The binder covers one face of the β-sheet of a MoaD/ThiS family protein from Betaproteobacteria, along with a neighbouring helix and loops. Aromatic and aliphatic side chains lie exposed here, bordered by charged ones. All structures and effects on binding below are model predictions, untested by any assay.

The target sequence is: MRRSPWRIAYTTKPADTAVPARHPSMAHIFFAASIQRHIATPEREVDARTLGEALEAVFAAQPRLRGYILDDQGALRKHLAVFVDGQPVRDRQHLSDALGENSRVYVIQALTGG

The starting antibody Fv is: VH: QVQLQESGPGLVKPSETLSLTCTVSGFSVSSSFLHWVRQAPGKGLEWLGVIYGNIFPDYNTPFTSRLTISVDTSKNQFSLKLSSVTAADTAVYYCARQDSSYLAHWGQGTLVTVSS VL: EIVLTQSPDFQSVTPKEKVTITCRASQSVGGDLHWYQQKPDQSPKLLIKHASTLMSGIPSRFSGSGSGTDFTLTINSLEAEDAATYYCQQDLGLNLTFGQGTKLEIK

Numbering is sequential along each chain. Binder residues are marked heavy or light, and unmarked residues belong to the target. At the start, heavy Phe33, heavy Tyr52 and heavy Ile55 gather around Phe83, heavy Gln98 and light Asp91 hydrogen-bond to Tyr106, and light Asp32 and light Asp91 form salt bridges with Arg104. Each variant is compared with the parent sequence, the best design up to that point.

The first variant is heavy F56Y/P57T in CDR-H2, where the phenylalanine grazes Leu111 and the proline has no lasting contact. The modelled interaction gets stronger, and both swaps are kept. Heavy Tyr56 rests against Phe83 and Ile108, while heavy Thr57 brushes Leu111. Better coverage of this hydrophobic patch is a plausible cause, though neither swap can be credited alone.

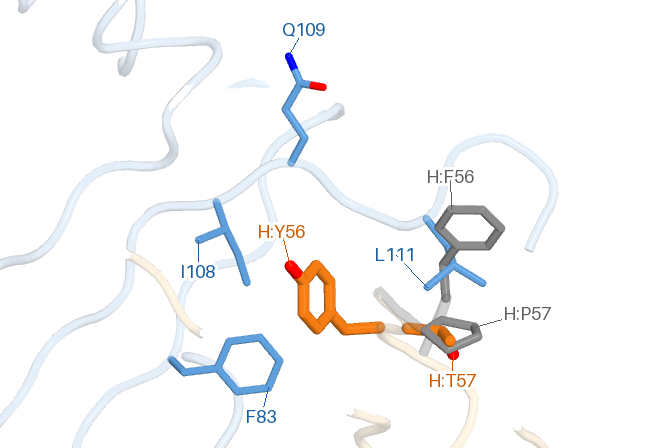
Heavy F56Y/P57T, with old side chains in gray, new ones in orange, and target Phe83, Ile108, Gln109 and Leu111 in blue. Dashes in these pictures mark polar contacts in a single prediction; only those that persist from model to model count as bonds in the text.

Heavy S101Q/light V29H replaces a CDR-H3 serine that touches and hydrogen-bonds to Arg104, and a CDR-L1 valine with no steady contact. The pair is expected to hurt greatly. No reliable pose emerges, so crowding near Arg104 and disturbance of CDR-L1 both remain conjectures.

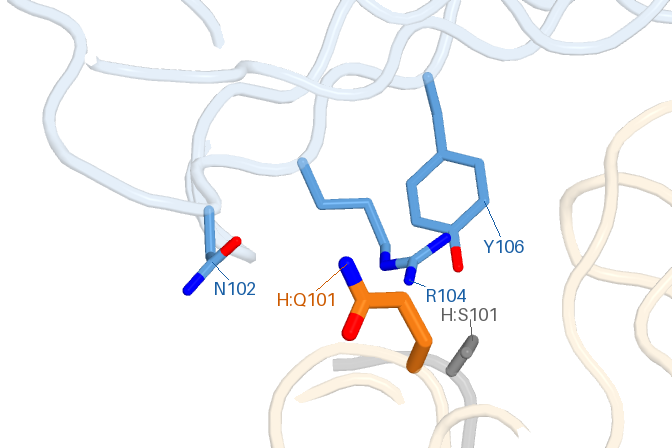
Heavy S101Q, laid onto the parent pose, with Asn102, Arg104 and Tyr106.

In CDR-L3, light G93K adds a long, charged side chain where glycine just reaches Tyr106. The modelled interaction gets weaker. The lysine only skims Glu43, and the pose shifts, gaining light-chain packing at Arg104 and Asn102 but parting heavy Tyr52 from Gly86. The lysine seems to displace the binder without earning a salt bridge.

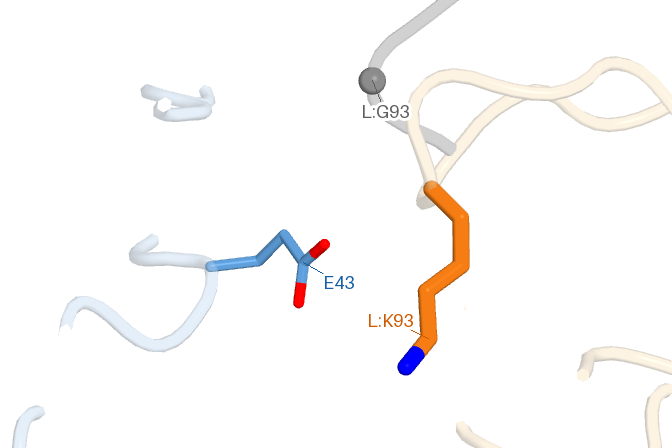
Light G93K beside Glu43.

Light L94I exchanges the adjacent leucine, which lies against Tyr106, for its isomer. This is expected to hurt badly. The isoleucine reaches Tyr106 and Ile108 in a shifted pose, so the contacts do not explain the loss. Branching nearer the backbone may fit this loop poorly.

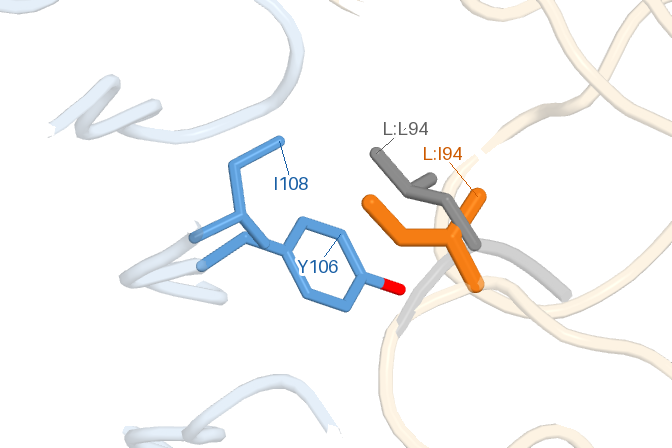
Light L94I with Tyr106 and Ile108.

Heavy S100E changes a CDR-H3 serine in faint contact with Arg104 and Tyr106. The modelled interaction strengthens, and this variant becomes the parent sequence. Heavy Glu100 hydrogen-bonds to Tyr106 through its backbone, heavy Ser101 settles against Phe30, and light His50 touches and hydrogen-bonds to Arg104. An acid suits the neighbourhood of an arginine, but the glutamate forms no salt bridge, so the benefit may lie in better seating of the loops.

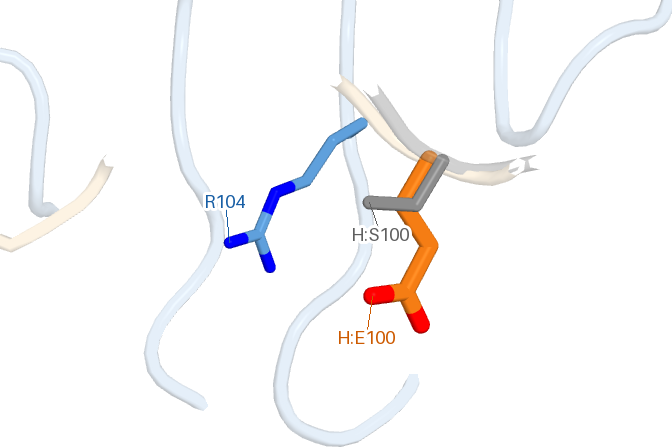
Heavy S100E beside Arg104.

Heavy Y59F/S101G removes a hydroxyl from a CDR-H2 residue with no stable contact, and the side chain that now meets Phe30. The modelled interaction weakens. Heavy Gly101 only grazes Arg104 and Tyr106. Light Asp91 gains a salt bridge to Arg104 and light Leu92 reaches Phe30, but the hydrogen bonds of heavy Glu100 and light His50 disappear. A looser CDR-H3 could be responsible, although the swaps are not tested separately.

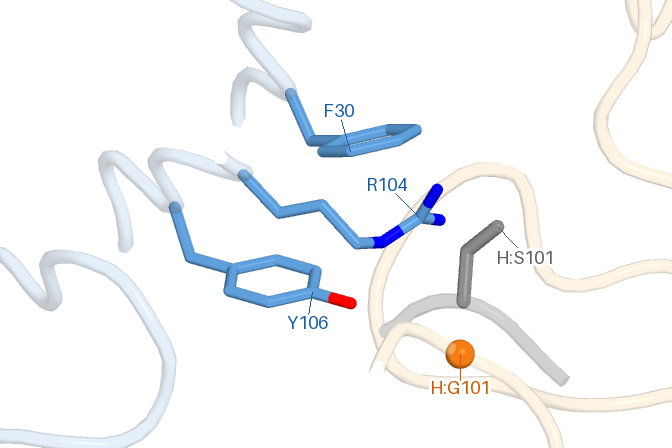
Heavy S101G with Phe30, Arg104 and Tyr106.

Heavy Y56F/light D91T alters a tyrosine lying against Ile108 and Gln109, and a CDR-L3 aspartate that contacts Phe30 and hydrogen-bonds to Tyr106. Together they are expected to hurt severely, and the binder cannot be placed with confidence. Losing an acidic partner for Tyr106 is one possible reason, but either swap could contribute.

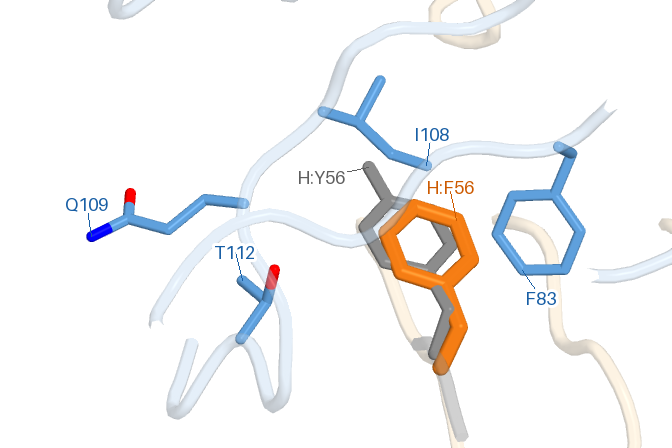
Heavy Y56F, laid onto the parent pose, with Phe83, Ile108, Gln109 and Thr112.

Heavy Y59P returns to the CDR-H2 tyrosine that makes no steady contact. The swap is expected to hurt. Proline does not engage the target either, yet heavy Ser101 and light Asp91 both lose their packing against Phe30. Its constrained backbone may alter how the binder sits, an indirect effect that local contacts cannot explain.

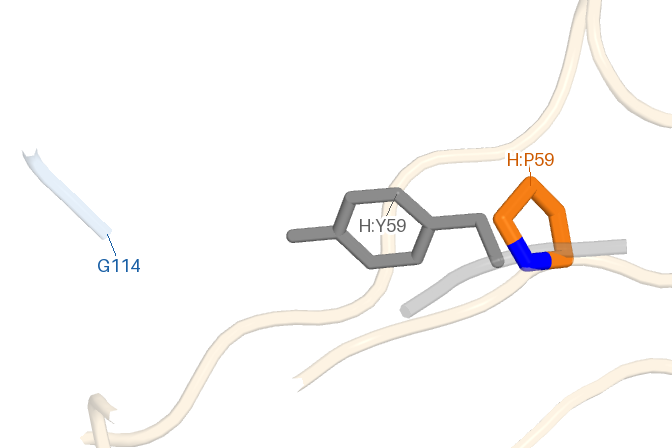
Heavy Y59P with Gly114.

Light D32L replaces a CDR-L1 aspartate that forms salt bridges with Arg44 and Arg104, hydrogen-bonds to His28 and touches Phe30. The modelled interaction is about unchanged, and the parent sequence stays. Leucine lies against His28, Asn102 and Arg104 in a shifted pose. New packing, including heavy Ile55 on Ala110 and heavy Glu100 on Asp85, may offset the lost polar bonds.

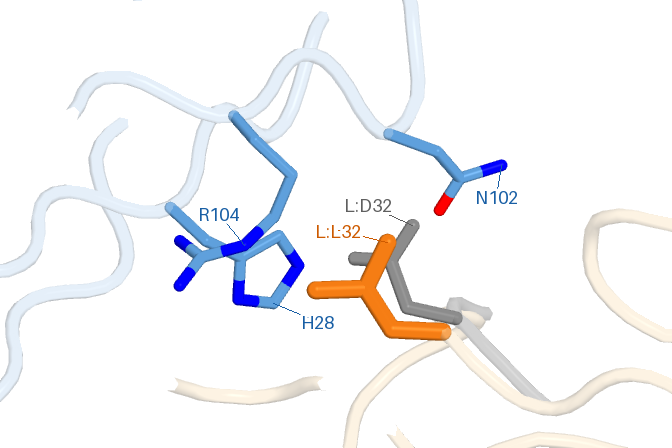
Light D32L with His28, Asn102 and Arg104.

Light V29I/D32Y changes the same aspartate along with a valine that just reaches Arg44. The pair is expected to make little difference and is not kept. Light Ile29 has no lasting contact, while light Tyr32 packs much as the leucine does and hydrogen-bonds to the backbones of His28 and Ser103. The pose moves again, and these gains appear to balance the loss of the salt bridges and of heavy Tyr52's contacts with Gly86 and Pro88.

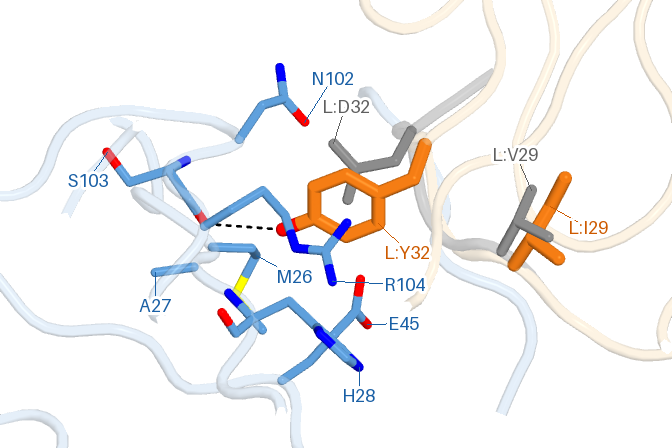
Light V29I/D32Y with nearby residues including His28, Asn102, Ser103 and Arg104.

Light L94V shortens the leucine now resting on Tyr106 and Ile108. The modelled interaction gets much weaker, with no dependable pose. Valine, like isoleucine, branches at the β-carbon, which suggests that this site needs leucine's shape as well as its hydrophobicity.

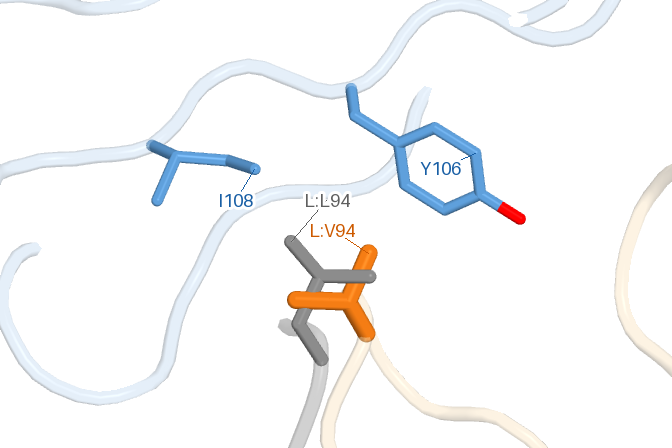
Light L94V with Tyr106 and Ile108.

Heavy Y52V removes a CDR-H2 tyrosine that contacts Phe83 and Pro88 and hydrogen-bonds to Gln87 and the Gly86 backbone. The swap is expected to help and is carried forward. Valine keeps only the Phe83 contact, but heavy Phe33 now reaches Ile108, and heavy Tyr56 meets Ala32 and Ser34. The smaller residue probably lets its neighbours settle closer to the sheet and helix.

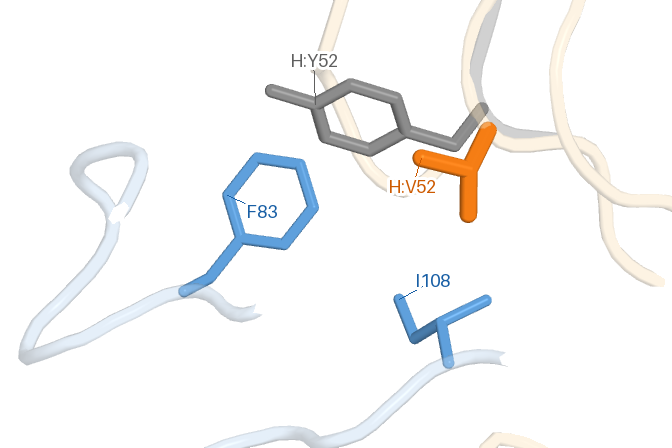
Heavy Y52V with Phe83 and Ile108.

In this new parent sequence, light D32F replaces the aspartate still bonded to His28, Arg44 and Arg104. The modelled interaction weakens sharply. The ring lies against His28, Asn102 and Arg104, but the pose shifts, separating heavy Tyr56 from Ser34 and breaking a salt bridge between heavy Asp58 and Arg37. The light-chain aspartate may hold the orientation that these helix contacts require.

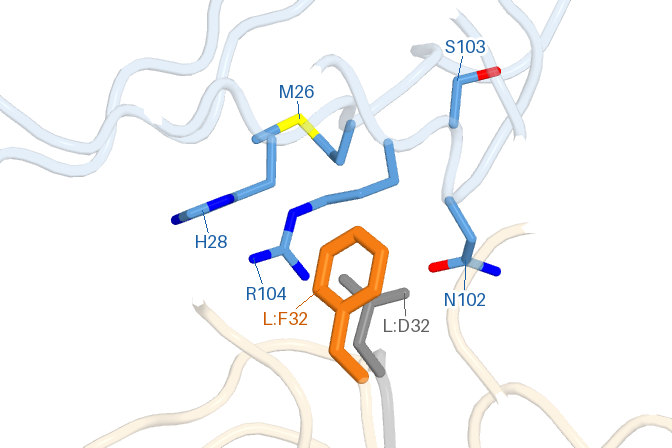
Light D32F with Met26, His28, Asn102, Ser103 and Arg104.

Light G30S/D32Y alters that aspartate and a nearby glycine that brushes Glu45. The combination is expected to hurt. The serine hydrogen-bonds to Glu45 and the tyrosine to the His28 and Ser103 backbones, yet the binder moves and gives up the same contacts at Ser34 and Arg37. Tyrosine may cost more now that there are helix contacts to lose, although its companion swap also differs from the earlier one.

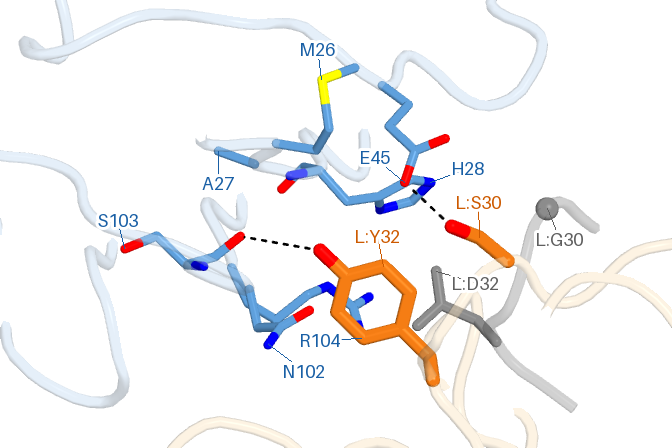
Light G30S/D32Y with nearby residues including His28, Glu45, Ser103 and Arg104.

Light G93V changes the CDR-L3 glycine whose backbone now hydrogen-bonds to that of Ala33. A far weaker modelled interaction follows, without a trustworthy pose. Taken with the lysine variant, this suggests that the loop needs glycine's small size or backbone freedom.

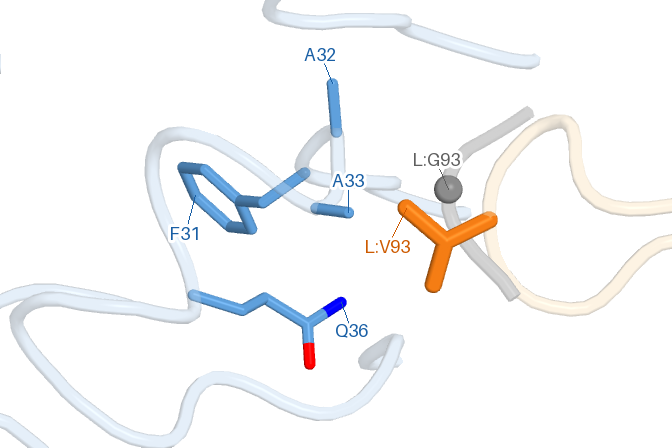
Light G93V with Phe31, Ala32, Ala33 and Gln36.

Heavy F33Y adds a hydroxyl to the CDR-H1 ring that sits among Phe83, Tyr106 and Ile108. It is expected to hurt greatly, and the model settles on no clear pose. This hydrophobic cluster probably offers the hydroxyl too little room or no suitable bonding partner.

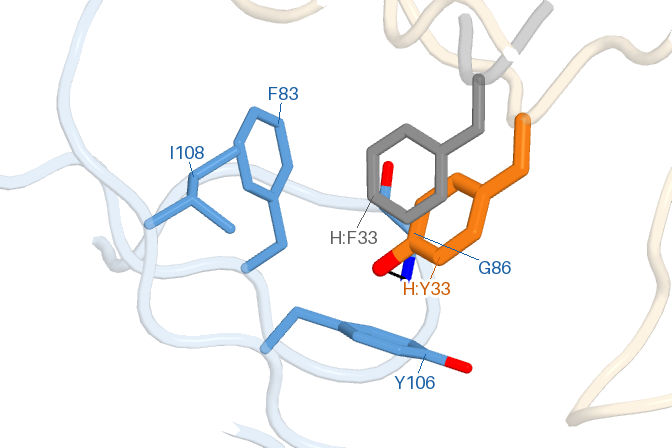
Heavy F33Y with Phe83, Gly86, Tyr106 and Ile108.

Heavy Y56F/light D32F changes a tyrosine that contacts Ala32, Ser34 and Ile108 and hydrogen-bonds to the Ser34 backbone, together with the aspartate paired with Arg44 and Arg104. The modelled interaction gets much weaker. In a shifted pose, heavy Phe56 keeps Ala32 and Ile108 but loses Ser34, while light Phe32 meets His28 and Arg104. Light D32F alone gives a large predicted loss, so the hydroxyl's share is unresolved.

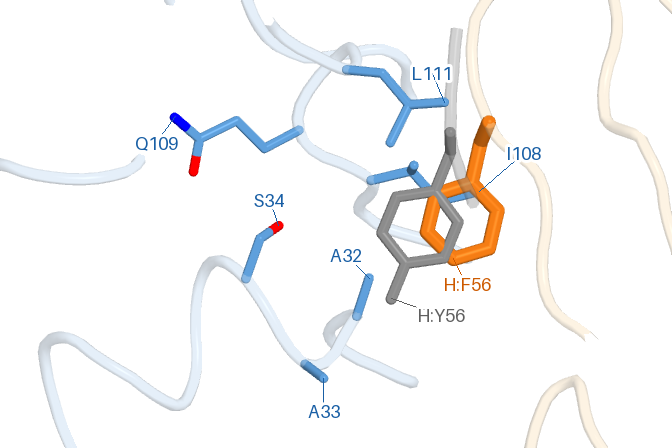
Heavy Y56F with nearby residues including Ala32, Ser34 and Ile108.

Light D32G removes the side chain bonded to His28, Arg44 and Arg104 altogether. This is expected to hurt. Glycine scarcely reaches Arg104, and as the pose shifts, heavy Phe33 trades Ile108 for Gly86 while the packing at Ser34 and the Arg37 salt bridge are lost. Since small and large replacements alike move the binder, the aspartate's polar bonds probably fix its orientation.

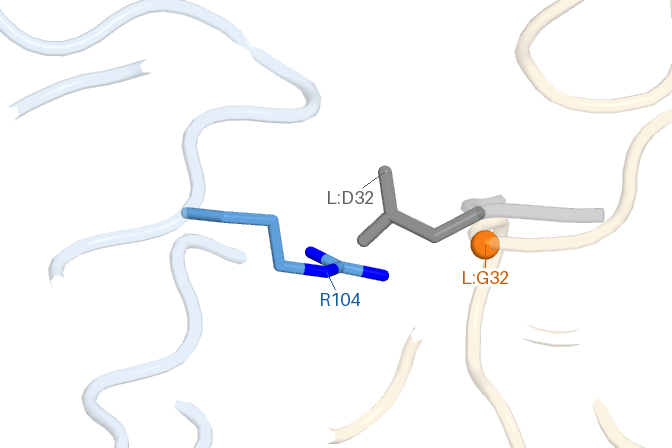
Light D32G beside Arg104.

The best design carries heavy Y52V/F56Y/P57T/S100E with an unchanged light chain. Its modelled interaction is far stronger than that of the starting design, and its interface is predicted with confidence.

Its sequence is: VH: QVQLQESGPGLVKPSETLSLTCTVSGFSVSSSFLHWVRQAPGKGLEWLGVIVGNIYTDYNTPFTSRLTISVDTSKNQFSLKLSSVTAADTAVYYCARQDESYLAHWGQGTLVTVSS VL: EIVLTQSPDFQSVTPKEKVTITCRASQSVGGDLHWYQQKPDQSPKLLIKHASTLMSGIPSRFSGSGSGTDFTLTINSLEAEDAATYYCQQDLGLNLTFGQGTKLEIK

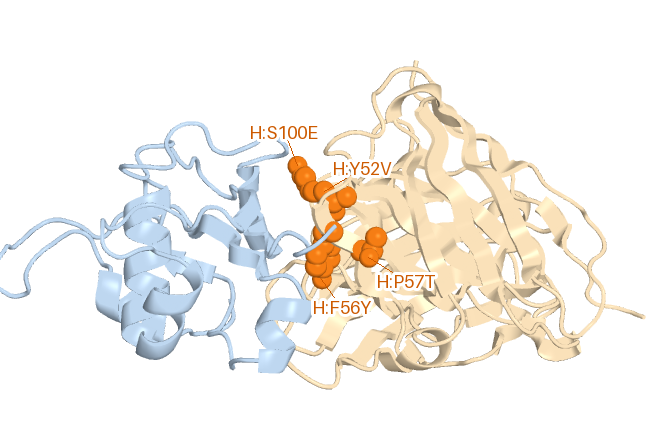
The final complex, with the target in pale blue, the binder in pale orange, and side chains that differ from the start as orange spheres.

The predictions favor a binder that fits closely over Phe83, Tyr106 and Ile108, using phenylalanine at heavy 33, a compact valine at heavy 52 and leucine at light 94. Tyrosine at heavy 56, introduced together with heavy Thr57, extends that cover to Ser34, and heavy Asp58 pairs with Arg37 on the same helix. Tyr106 also takes hydrogen bonds from heavy Gln98, light Asp91 and the backbone of heavy Glu100. At the basic edge formed by Arg44 and Arg104, aspartate at light 32 is preferred, especially once heavy Val52 is present. Small residues suit the close approaches, with serine at heavy 101 against Phe30 and glycine at light 93 beside Ala33.

The predictions argue against a hydroxyl on heavy Phe33, β-branching at light 94, bulk at light 93 and proline at heavy 59. They also discourage gaining local contacts at the price of a shifted pose, since this surface appears to reward a binder that engages the sheet, the helix and the arginines together.